The target is Tctex-1, a dynein light chain, from the fungal family Kickxellaceae; the sequence shown may be one domain of the protein. Its binding site is the edge of a β-sheet, with a helix on one side and further strands and loops on the other.

Target sequence: MSAATKGSSTEKVYKHLKAAVDLAIGNGEYHHGLLPELHTNIVSYAMKKLAAMRASATKAIVTCTIVQNTGAGFHIGNATRWDESADSMVTYKFTNAALTIIVTAYLVSC

Starting minibinder, 64 residues: SNFEGKPRLYEAMALSESGKAFTMEAVIDGDKLYVFAPREIEDALLDFIRAQFSKYEVIVIYTN

A model of the two together, with the target as the first chain:
């Protein structure tokens, strides 16, 4: 398989992350009491889809950060420990007036 | 206690092999990140959080 095949897998991963967020967020309203459930739904959906597509001996790690938008700004970097061993890393960012969601998938060779 | 108006965040991480997810709440206050976690939190997870938020001084506030 060539680099083009890896690029196609990256596109599929991105679409799965986007779907995970879109399905979980619904109408986009901020509900503080539902944030743990929102996190769980996003991560579980993304992990399920990645597990179904991953090649043998490939490990998947999904992170999801949800930040309440207050206008104060924030900074989030990649985790270098995971990034150094990952075959690929794919990020999807969603933002609206109420919140920002950053979902990252790391596909790591075991 | 003086975190009113500060950005709140939730962090979650899942590993495909275990099927487990870890979640936690945090508050950004200037150059500090206050992480609310149980004392049982794994060092590896704290190390991951420090790497992800490397621009901040991470301060752990234990919830138990």
């Amino acid at each position: 398989m060539s680099a083009a095949t890896k690029g196609s897998s990256t596109e599929k991963v991105y679409k799965h992350l986007k779907a995970a967020v879109d399905l979980a967020i619904g109408n986009g309203e901020y509900h503080h009491g539902l944030l743990p459930e929102l996190h769980t739904n996003i991560v579980s959906y993304a992990m399920k889809k990645l597990a179904a597509m991953r090649a043998s001996a490939t490990k998947a790690i999904v992170t999801c950060t949800i930040v309440q938008n207050t206008g104060a700004g924030f900074h989030i970097g990649n985790a270098t420990r995971w990034d150094e061993s990952a075959d690929s890393m794919v990020t999807y960012k969603f933002t609206n007036a109420a919140l920002t969601i950053i979902v990252t998938a790391y596909l790591v060779s075991c | 206690s003086n975190f009113e108006g500060k950005p709140r965040l939730y962090e979650a991480m899942a590993l495909s092999e275990s099927g487990k997810a870890f979640t936690m709440e945090a508050v950004i206050d200037g150059d500090k990140l206050y992480v609310f976690a149980p004392r049982e939190i794994e060092d590896a997870l704290l190390d991951f959080i420090r790497a992800q938020f490397s621009k901040y001084e991470v301060i752990v506030i234990y919830t138990n």

The binder's first strand and the loop after it pair, backbone to backbone, with target A60, V62, C64, I66 and Q68. The binder's helix and the following loop lie near target T63, H75, I76 and W82. All structures and binding effects here are computed, and none is measured. Each mutant is made from, and compared with, the best design so far, called the parent.

## L9R+K55I

Binder L9, in the first strand, rests on target V67, while binder K55, in the loop after the helix, touches target H75. Can I order L9R+K55I without worrying about losing binding?

No, binding is predicted to drop, and the starting design remains the parent. The mutant has no reliable modelled placement, so its contacts are unknown. A charge beside the nonpolar V67 may be costly, but the effects of the two edits cannot be separated.

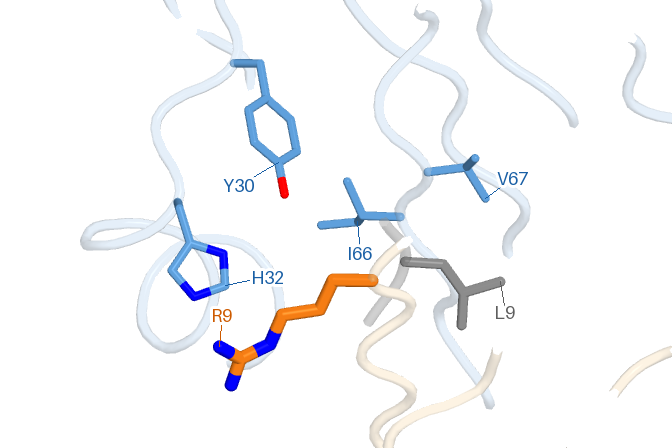
L9R near target Y30, H32, I66 and V67, with the old side chain gray, the new one orange and target residues blue. The close-ups each come from a single predicted structure, whose polar contacts are dashed; some don't hold up in repeat predictions, and the text doesn't count them.

## F53L

Binder F53, just past the helix, leans on target I76. Is F53L a good idea or a bad idea for binding?

A bad idea; computed binding drops, and the parent stays. Where the mutant sits is uncertain. Leucine is still hydrophobic, so the loss may reflect its smaller size or lack of a flat ring.

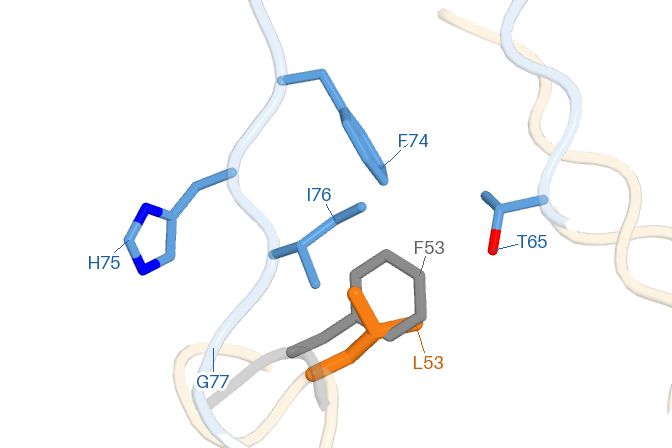
F53L beside target F74, H75, I76 and G77.

## Y10W

Binder Y10, in the first strand, touches target H32, L35, P36 and H39, and its backbone hydrogen-bonds to H39 and I66. What is the call on Y10W: keep, cut, or indifferent?

Keep; predicted binding improves greatly, and this mutant becomes the parent. W10 lies against target H39 and I66 and retains the backbone bond to I66. Elsewhere, binder P7 reaches target T70, binder R8 adds a hydrogen bond to target Q68, and binder F48 meets target Y106. The larger ring may seat this design better between the target's helix and strand.

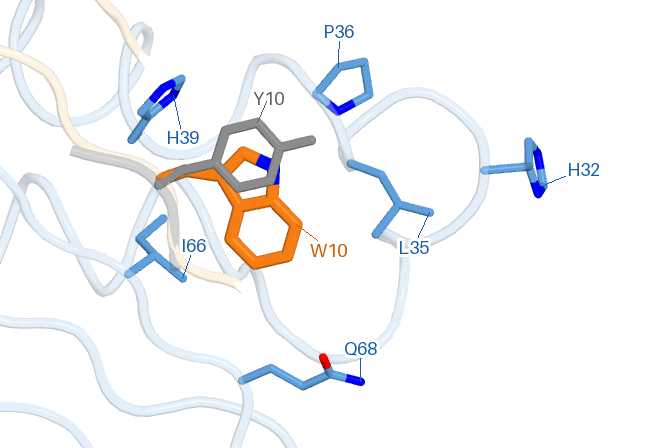
Y10W among target H32, L35, P36, H39, I66 and Q68.

## E11N

Binder E11, in the first strand, touches and hydrogen-bonds to target T65. How does the E11N mutant bind compared with the parent?

It is predicted to bind more weakly and is set aside. N11 still hydrogen-bonds to T65 but no longer packs against it. Binder R8 loses its extra bond to target Q68, and binder W10 and S16 lose packing against target I66 and M47, respectively. The shorter polar side chain may cover the sheet less well.

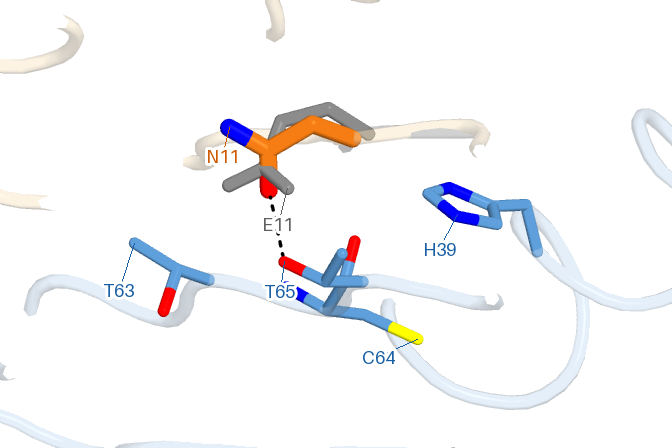
E11N beside target H39, T63, C64 and T65.

## P7H

Binder P7, in the loop leading into the first strand, sits against target T70. Can I order P7H without risking binding?

No, binding is expected to fall sharply, so proline stays. The modelled complex is too uncertain to assign contacts to H7. Proline restricts the backbone, and it may hold the start of the strand in a shape suited to pairing.

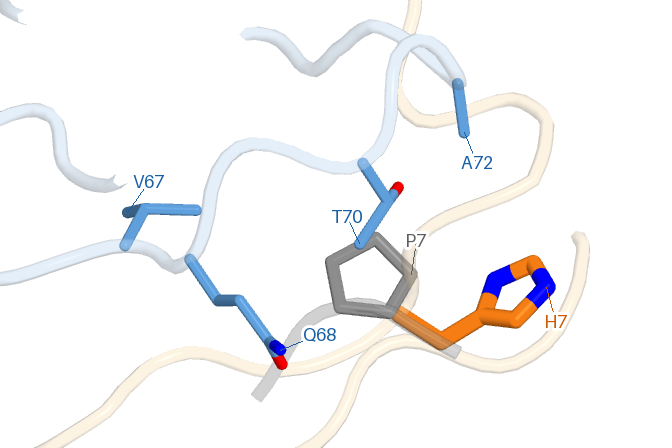
P7H, laid onto the earlier design's pose, near target V67, Q68, T70 and A72.

## L9Y+F53V

In this parent, binder L9 touches target T65 and V67, and binder F53 touches target I76. Good idea or bad idea for binding: L9Y+F53V?

Bad idea; predicted binding drops steeply, and neither edit goes forward. No dependable bound arrangement emerges. Tyrosine could crowd the paired strands while valine leaves I76 poorly covered, but either edit or both could be responsible.

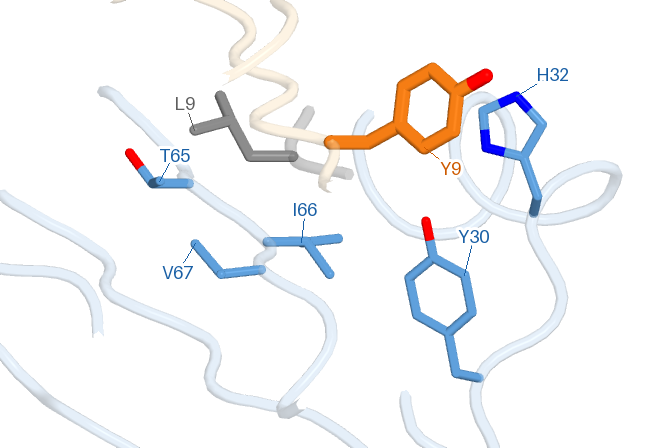
L9Y near target Y30, H32, T65, I66 and V67.

## R8I

Binder R8 opens the first strand, hydrogen-bonding through its backbone to target Q68. Keep, cut, or indifferent on R8I?

Cut; modelled binding worsens greatly, and the mutant cannot be placed with confidence. The old contacts do not explain this, since isoleucine has the same backbone groups. The position may prefer a long, polar side chain to a branched, nonpolar one.

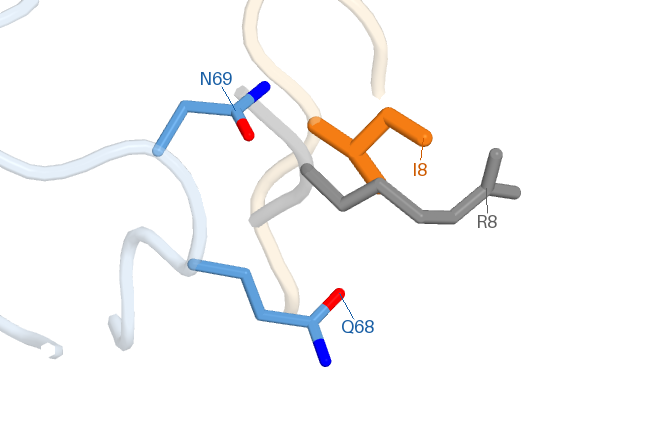
R8I beside target Q68 and N69.

## E11I+A21I

Binder E11 touches and hydrogen-bonds to target T65, while binder A21, in the second strand, has no lasting contact with the target. How does E11I+A21I compare with the parent?

It is predicted to bind more tightly and becomes the parent. I21 reaches T40, V43 and S44 on the target's helix, and binder A14 gains contact with target V43 and M47. I11 only grazes target H39, C64 and T65, and the hydrogen bonds to T65 from binder positions 11 and 52 disappear. Added nonpolar packing on the helix plausibly outweighs those losses, though neither edit is tested alone.

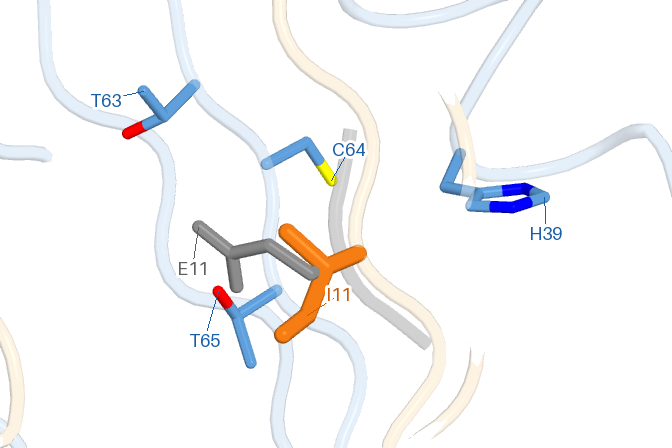
E11I beside target H39, T63, C64 and T65.

## T23P

Binder T23, in the second strand, just brushes target H39 and T40. Can I order T23P without worrying about losing binding?

Yes, binding is expected to hold steady, although with no gain the parent stays. P23 skims the same residues. The backbone bond from binder R8 to target Q68 is lost, as are contacts of binder M13 with target I61 and binder A14 with target V43. Proline often disrupts strands, but this peripheral spot seems to tolerate it.

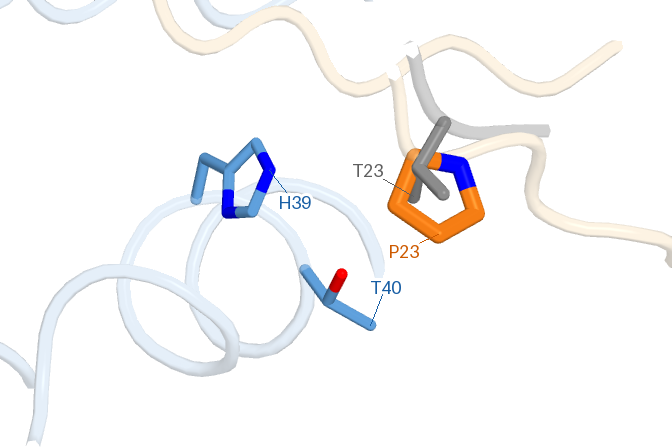
T23P near target H39 and T40.

## M13N

Binder M13, in the first strand, lies across target I61 and T63. Is M13N a good or a bad idea for binding?

Neither, really. Predicted binding holds steady, and the parent is unchanged. N13 touches only T63, while binder L45 and F48 take up contact with I61, perhaps compensating for the missing methionine. Binder W10 loses packing against target H39 and I66 without an evident net cost.

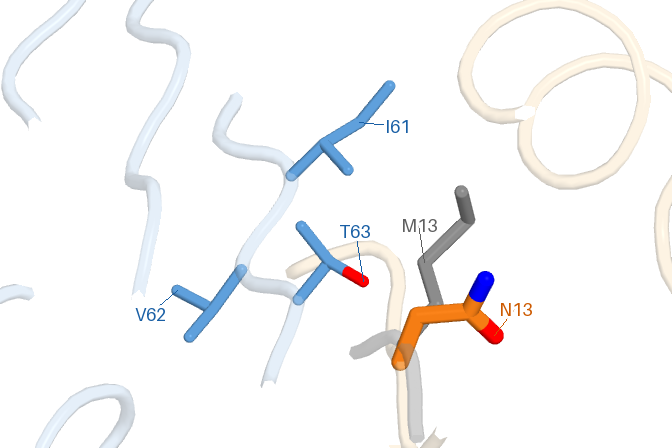
M13N beside target I61, V62 and T63.

## L9F

Binder L9 now rests on target V67 alone. What is the call on L9F: keep, cut, or indifferent?

Cut; computed binding is much worse. F9 touches both target T65 and V67, but binder R8 loses its backbone pairing with target Q68, and binder W10 loses packing against target I66 and Q68. The ring may push the neighbouring residues out of position. The R8 bond alone is unlikely to explain the drop, because T23P and M13N lose it too.

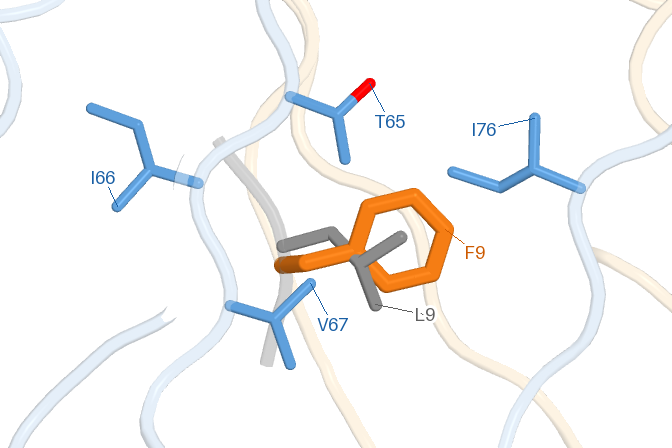
L9F among target T65, I66, V67 and I76.

## L9R

Binder L9 offers target V67 a compact, uncharged surface. How does the mutant with L9R alone bind compared with the parent?

It is predicted to bind far more weakly, so leucine stays. R9 runs along target T65 and V67 and hydrogen-bonds to the backbone of target H75. As with L9F, binder R8 unpairs and binder W10 loses packing against target I66 and Q68, here shifting toward target H32. The new bond apparently cannot pay for fitting a long, charged side chain into this space.

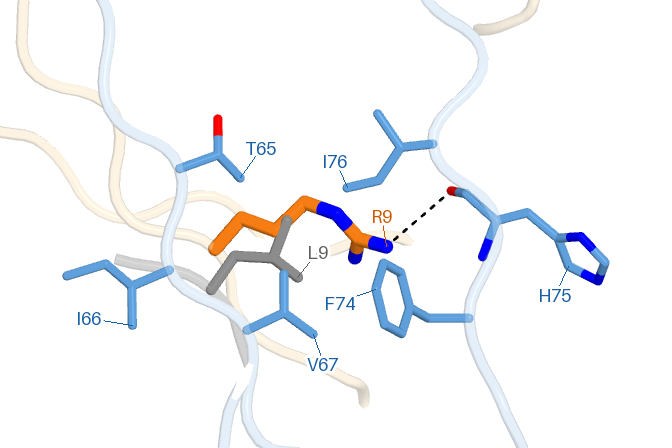
L9R among target T65, V67, F74, H75 and I76.

## F48I

Binder F48, on the helix, contacts target T63, A79, W82 and Y106. Can I order F48I without fear of losing binding?

Yes, binding is predicted to improve, and this mutant becomes the parent. I48 fits against target I61 and Y106, and binder Q52 gains hydrogen bonds to target T63 and Y106. Binder M13 and L15 give up I61, and binder A14 leaves target M47. A smaller hydrophobic side chain may let the helix settle where Q52 can make those bonds.

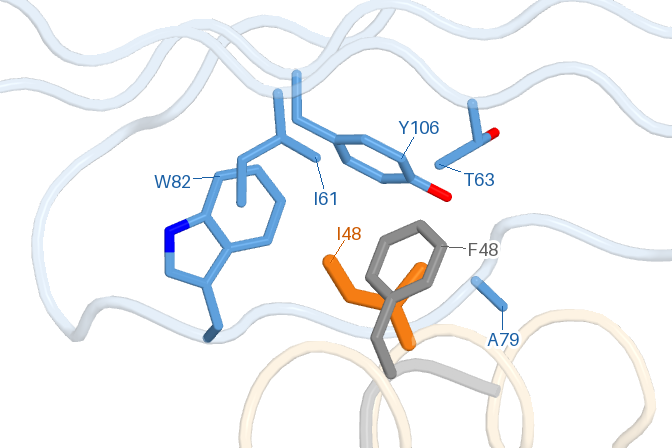
F48I among target I61, T63, A79, W82 and Y106.

## W10Y

Binder W10 now touches target L35, H39 and Q68 and pairs with the backbone of target I66. Is restoring tyrosine with W10Y a good idea or a bad idea?

Neither; modelled binding is about the same, and tryptophan is retained. Y10 keeps the backbone bond but loses the packing, and binder R8 unpairs from target Q68. The contacts do not explain why this costs so little when Y10W gives so much. Tryptophan's advantage may depend on the rest of the interface, which has since changed.

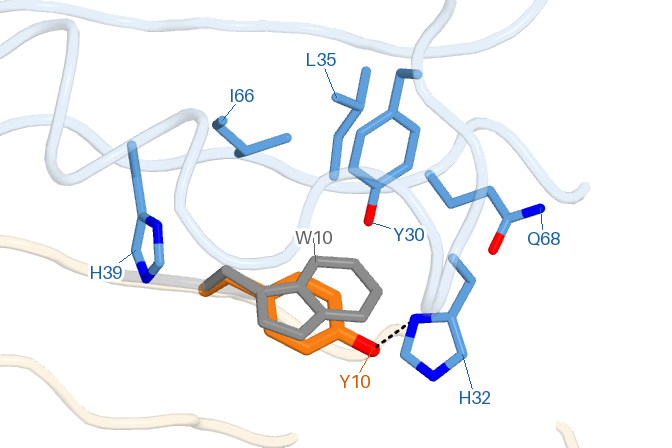
W10Y among target H32, L35, H39, I66 and Q68.

## Y56N

Binder Y56, in the loop after the helix, lies against target H75 and hydrogen-bonds to its backbone. Keep, cut, or indifferent on Y56N?

Indifferent; predicted binding is flat, and the parent stands. N56 makes no persistent contact, binder P7 leaves target A72, and the bond between binder R8 and target Q68 again disappears. The tyrosine's contacts, at the rim of the site, probably contribute little.

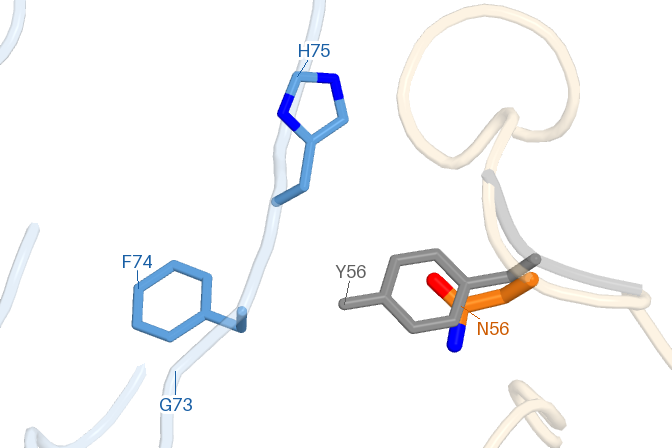
Y56N near target G73, F74 and H75.

## L9W

In the current parent, binder L9 sits against target T65 and V67. How does L9W bind by comparison?

It is computed to bind more weakly and is not carried forward. W9 keeps both contacts and extends to target F74, H75 and I76. However, binder P7 loses target A72, binder R8 unpairs from target Q68, and binder I11 loses target T65. The bulky ring seems to gain its surface at its neighbours' expense.

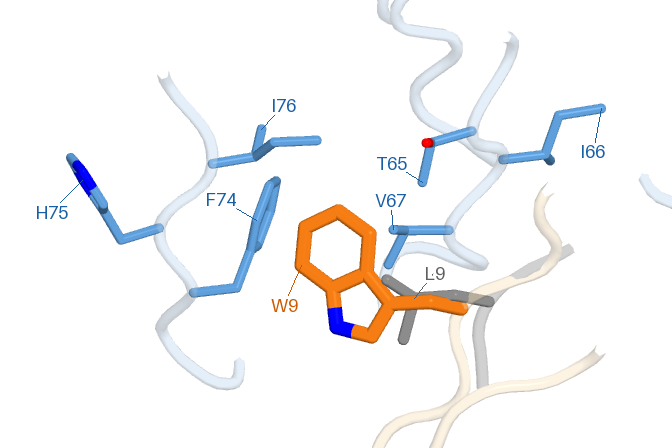
L9W among target T65, V67, F74, H75 and I76.

## F53W

Binder F53 still covers target I76 from its loop. Can I order F53W without worrying about losing binding?

Yes, binding is expected to stay level, so the parent is unchanged. W53 touches target V67 as well as I76, binder P7 moves from target A72 to T70, and binder R8 adds a bond to target Q68. Together with F53L, this suggests that an aromatic ring suits the position, while a larger one adds little.

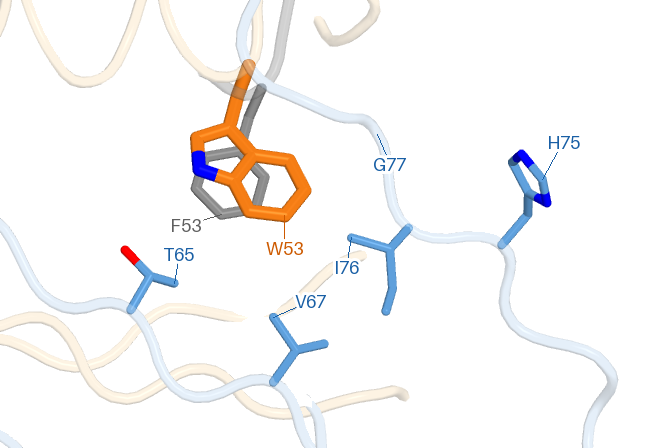
F53W beside target T65, V67, H75 and I76.

## I48L

From the helix, binder I48 meets target I61 and Y106. Good idea or bad idea for binding: I48L?

Neither, really. Computed binding holds steady, and isoleucine stays. L48 keeps Y106 and trades I61 for target W82. Moderate size and nonpolar character appear to matter more here than where the side chain branches.

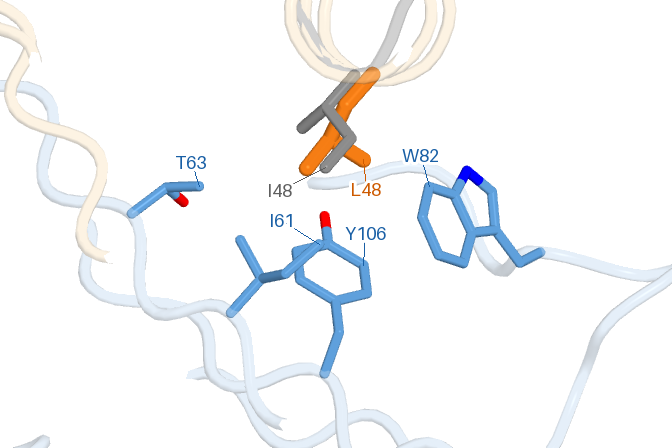
I48L among target I61, T63, W82 and Y106.

## L9E

Binder L9 lies over target T65 and V67 where the strands pair. What is the call on L9E: keep, cut, or indifferent?

Cut; predicted binding worsens. E9 touches the same residues, but binder P7, R8 and I11 lose the same contacts as with L9W. New contacts from binder R8 and W10 to target H32, P36 and H39 do not offset this. A carboxylate is probably costly to shield from water beside a valine.

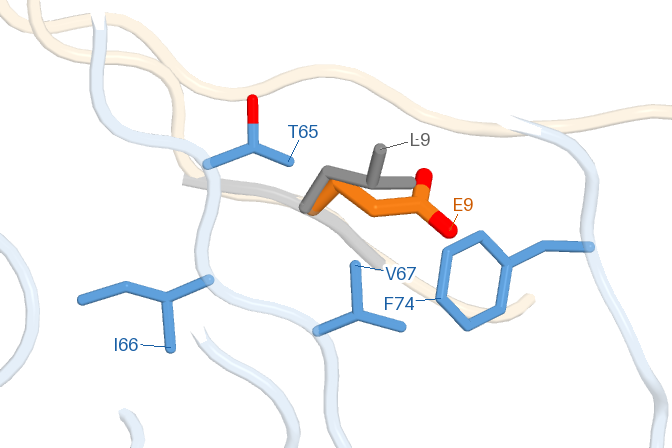
L9E beside target T65, I66, V67 and F74.

## The best design and what the target wants

The best design carries Y10W+E11I+A21I+F48I. It is predicted to bind far better than the start, and its interface is modelled with confidence.

Final sequence: SNFEGKPRLWIAMALSESGKIFTMEAVIDGDKLYVFAPREIEDALLDIIRAQFSKYEVIVIYTN

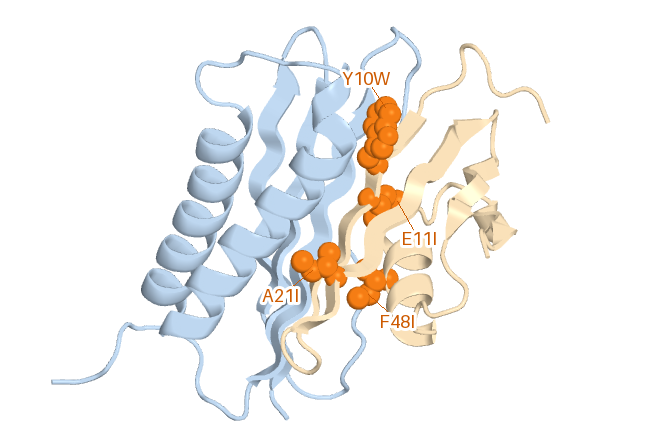
The whole final complex, with the target pale blue, the binder pale orange and side chains that differ from the start as orange spheres.

The predictions favor a binder strand paired along target A60 to Q68, with proline at binder position 7, arginine at 8 and leucine at 9. Leucine outperforms every aromatic or charged replacement tried over target V67. Position 10 suits an aromatic ring near target H39, with tryptophan far ahead in the starting design but level with tyrosine later. Isoleucines at 11 and 21 are favored as a pair, meeting target T65 and V43.

On the binder's helix, the predictions favor isoleucine or leucine at 48 against target Y106; with isoleucine, binder Q52 hydrogen-bonds to target T63 and Y106. Position 53 does best with phenylalanine or tryptophan over target I76. Binder positions 13, 23 and 56 each tolerate the one edit tried. The choices to avoid, for predicted binding, are histidine at 7, isoleucine at 8, rings or charges at 9, asparagine at 11 and a smaller aliphatic side chain at 53.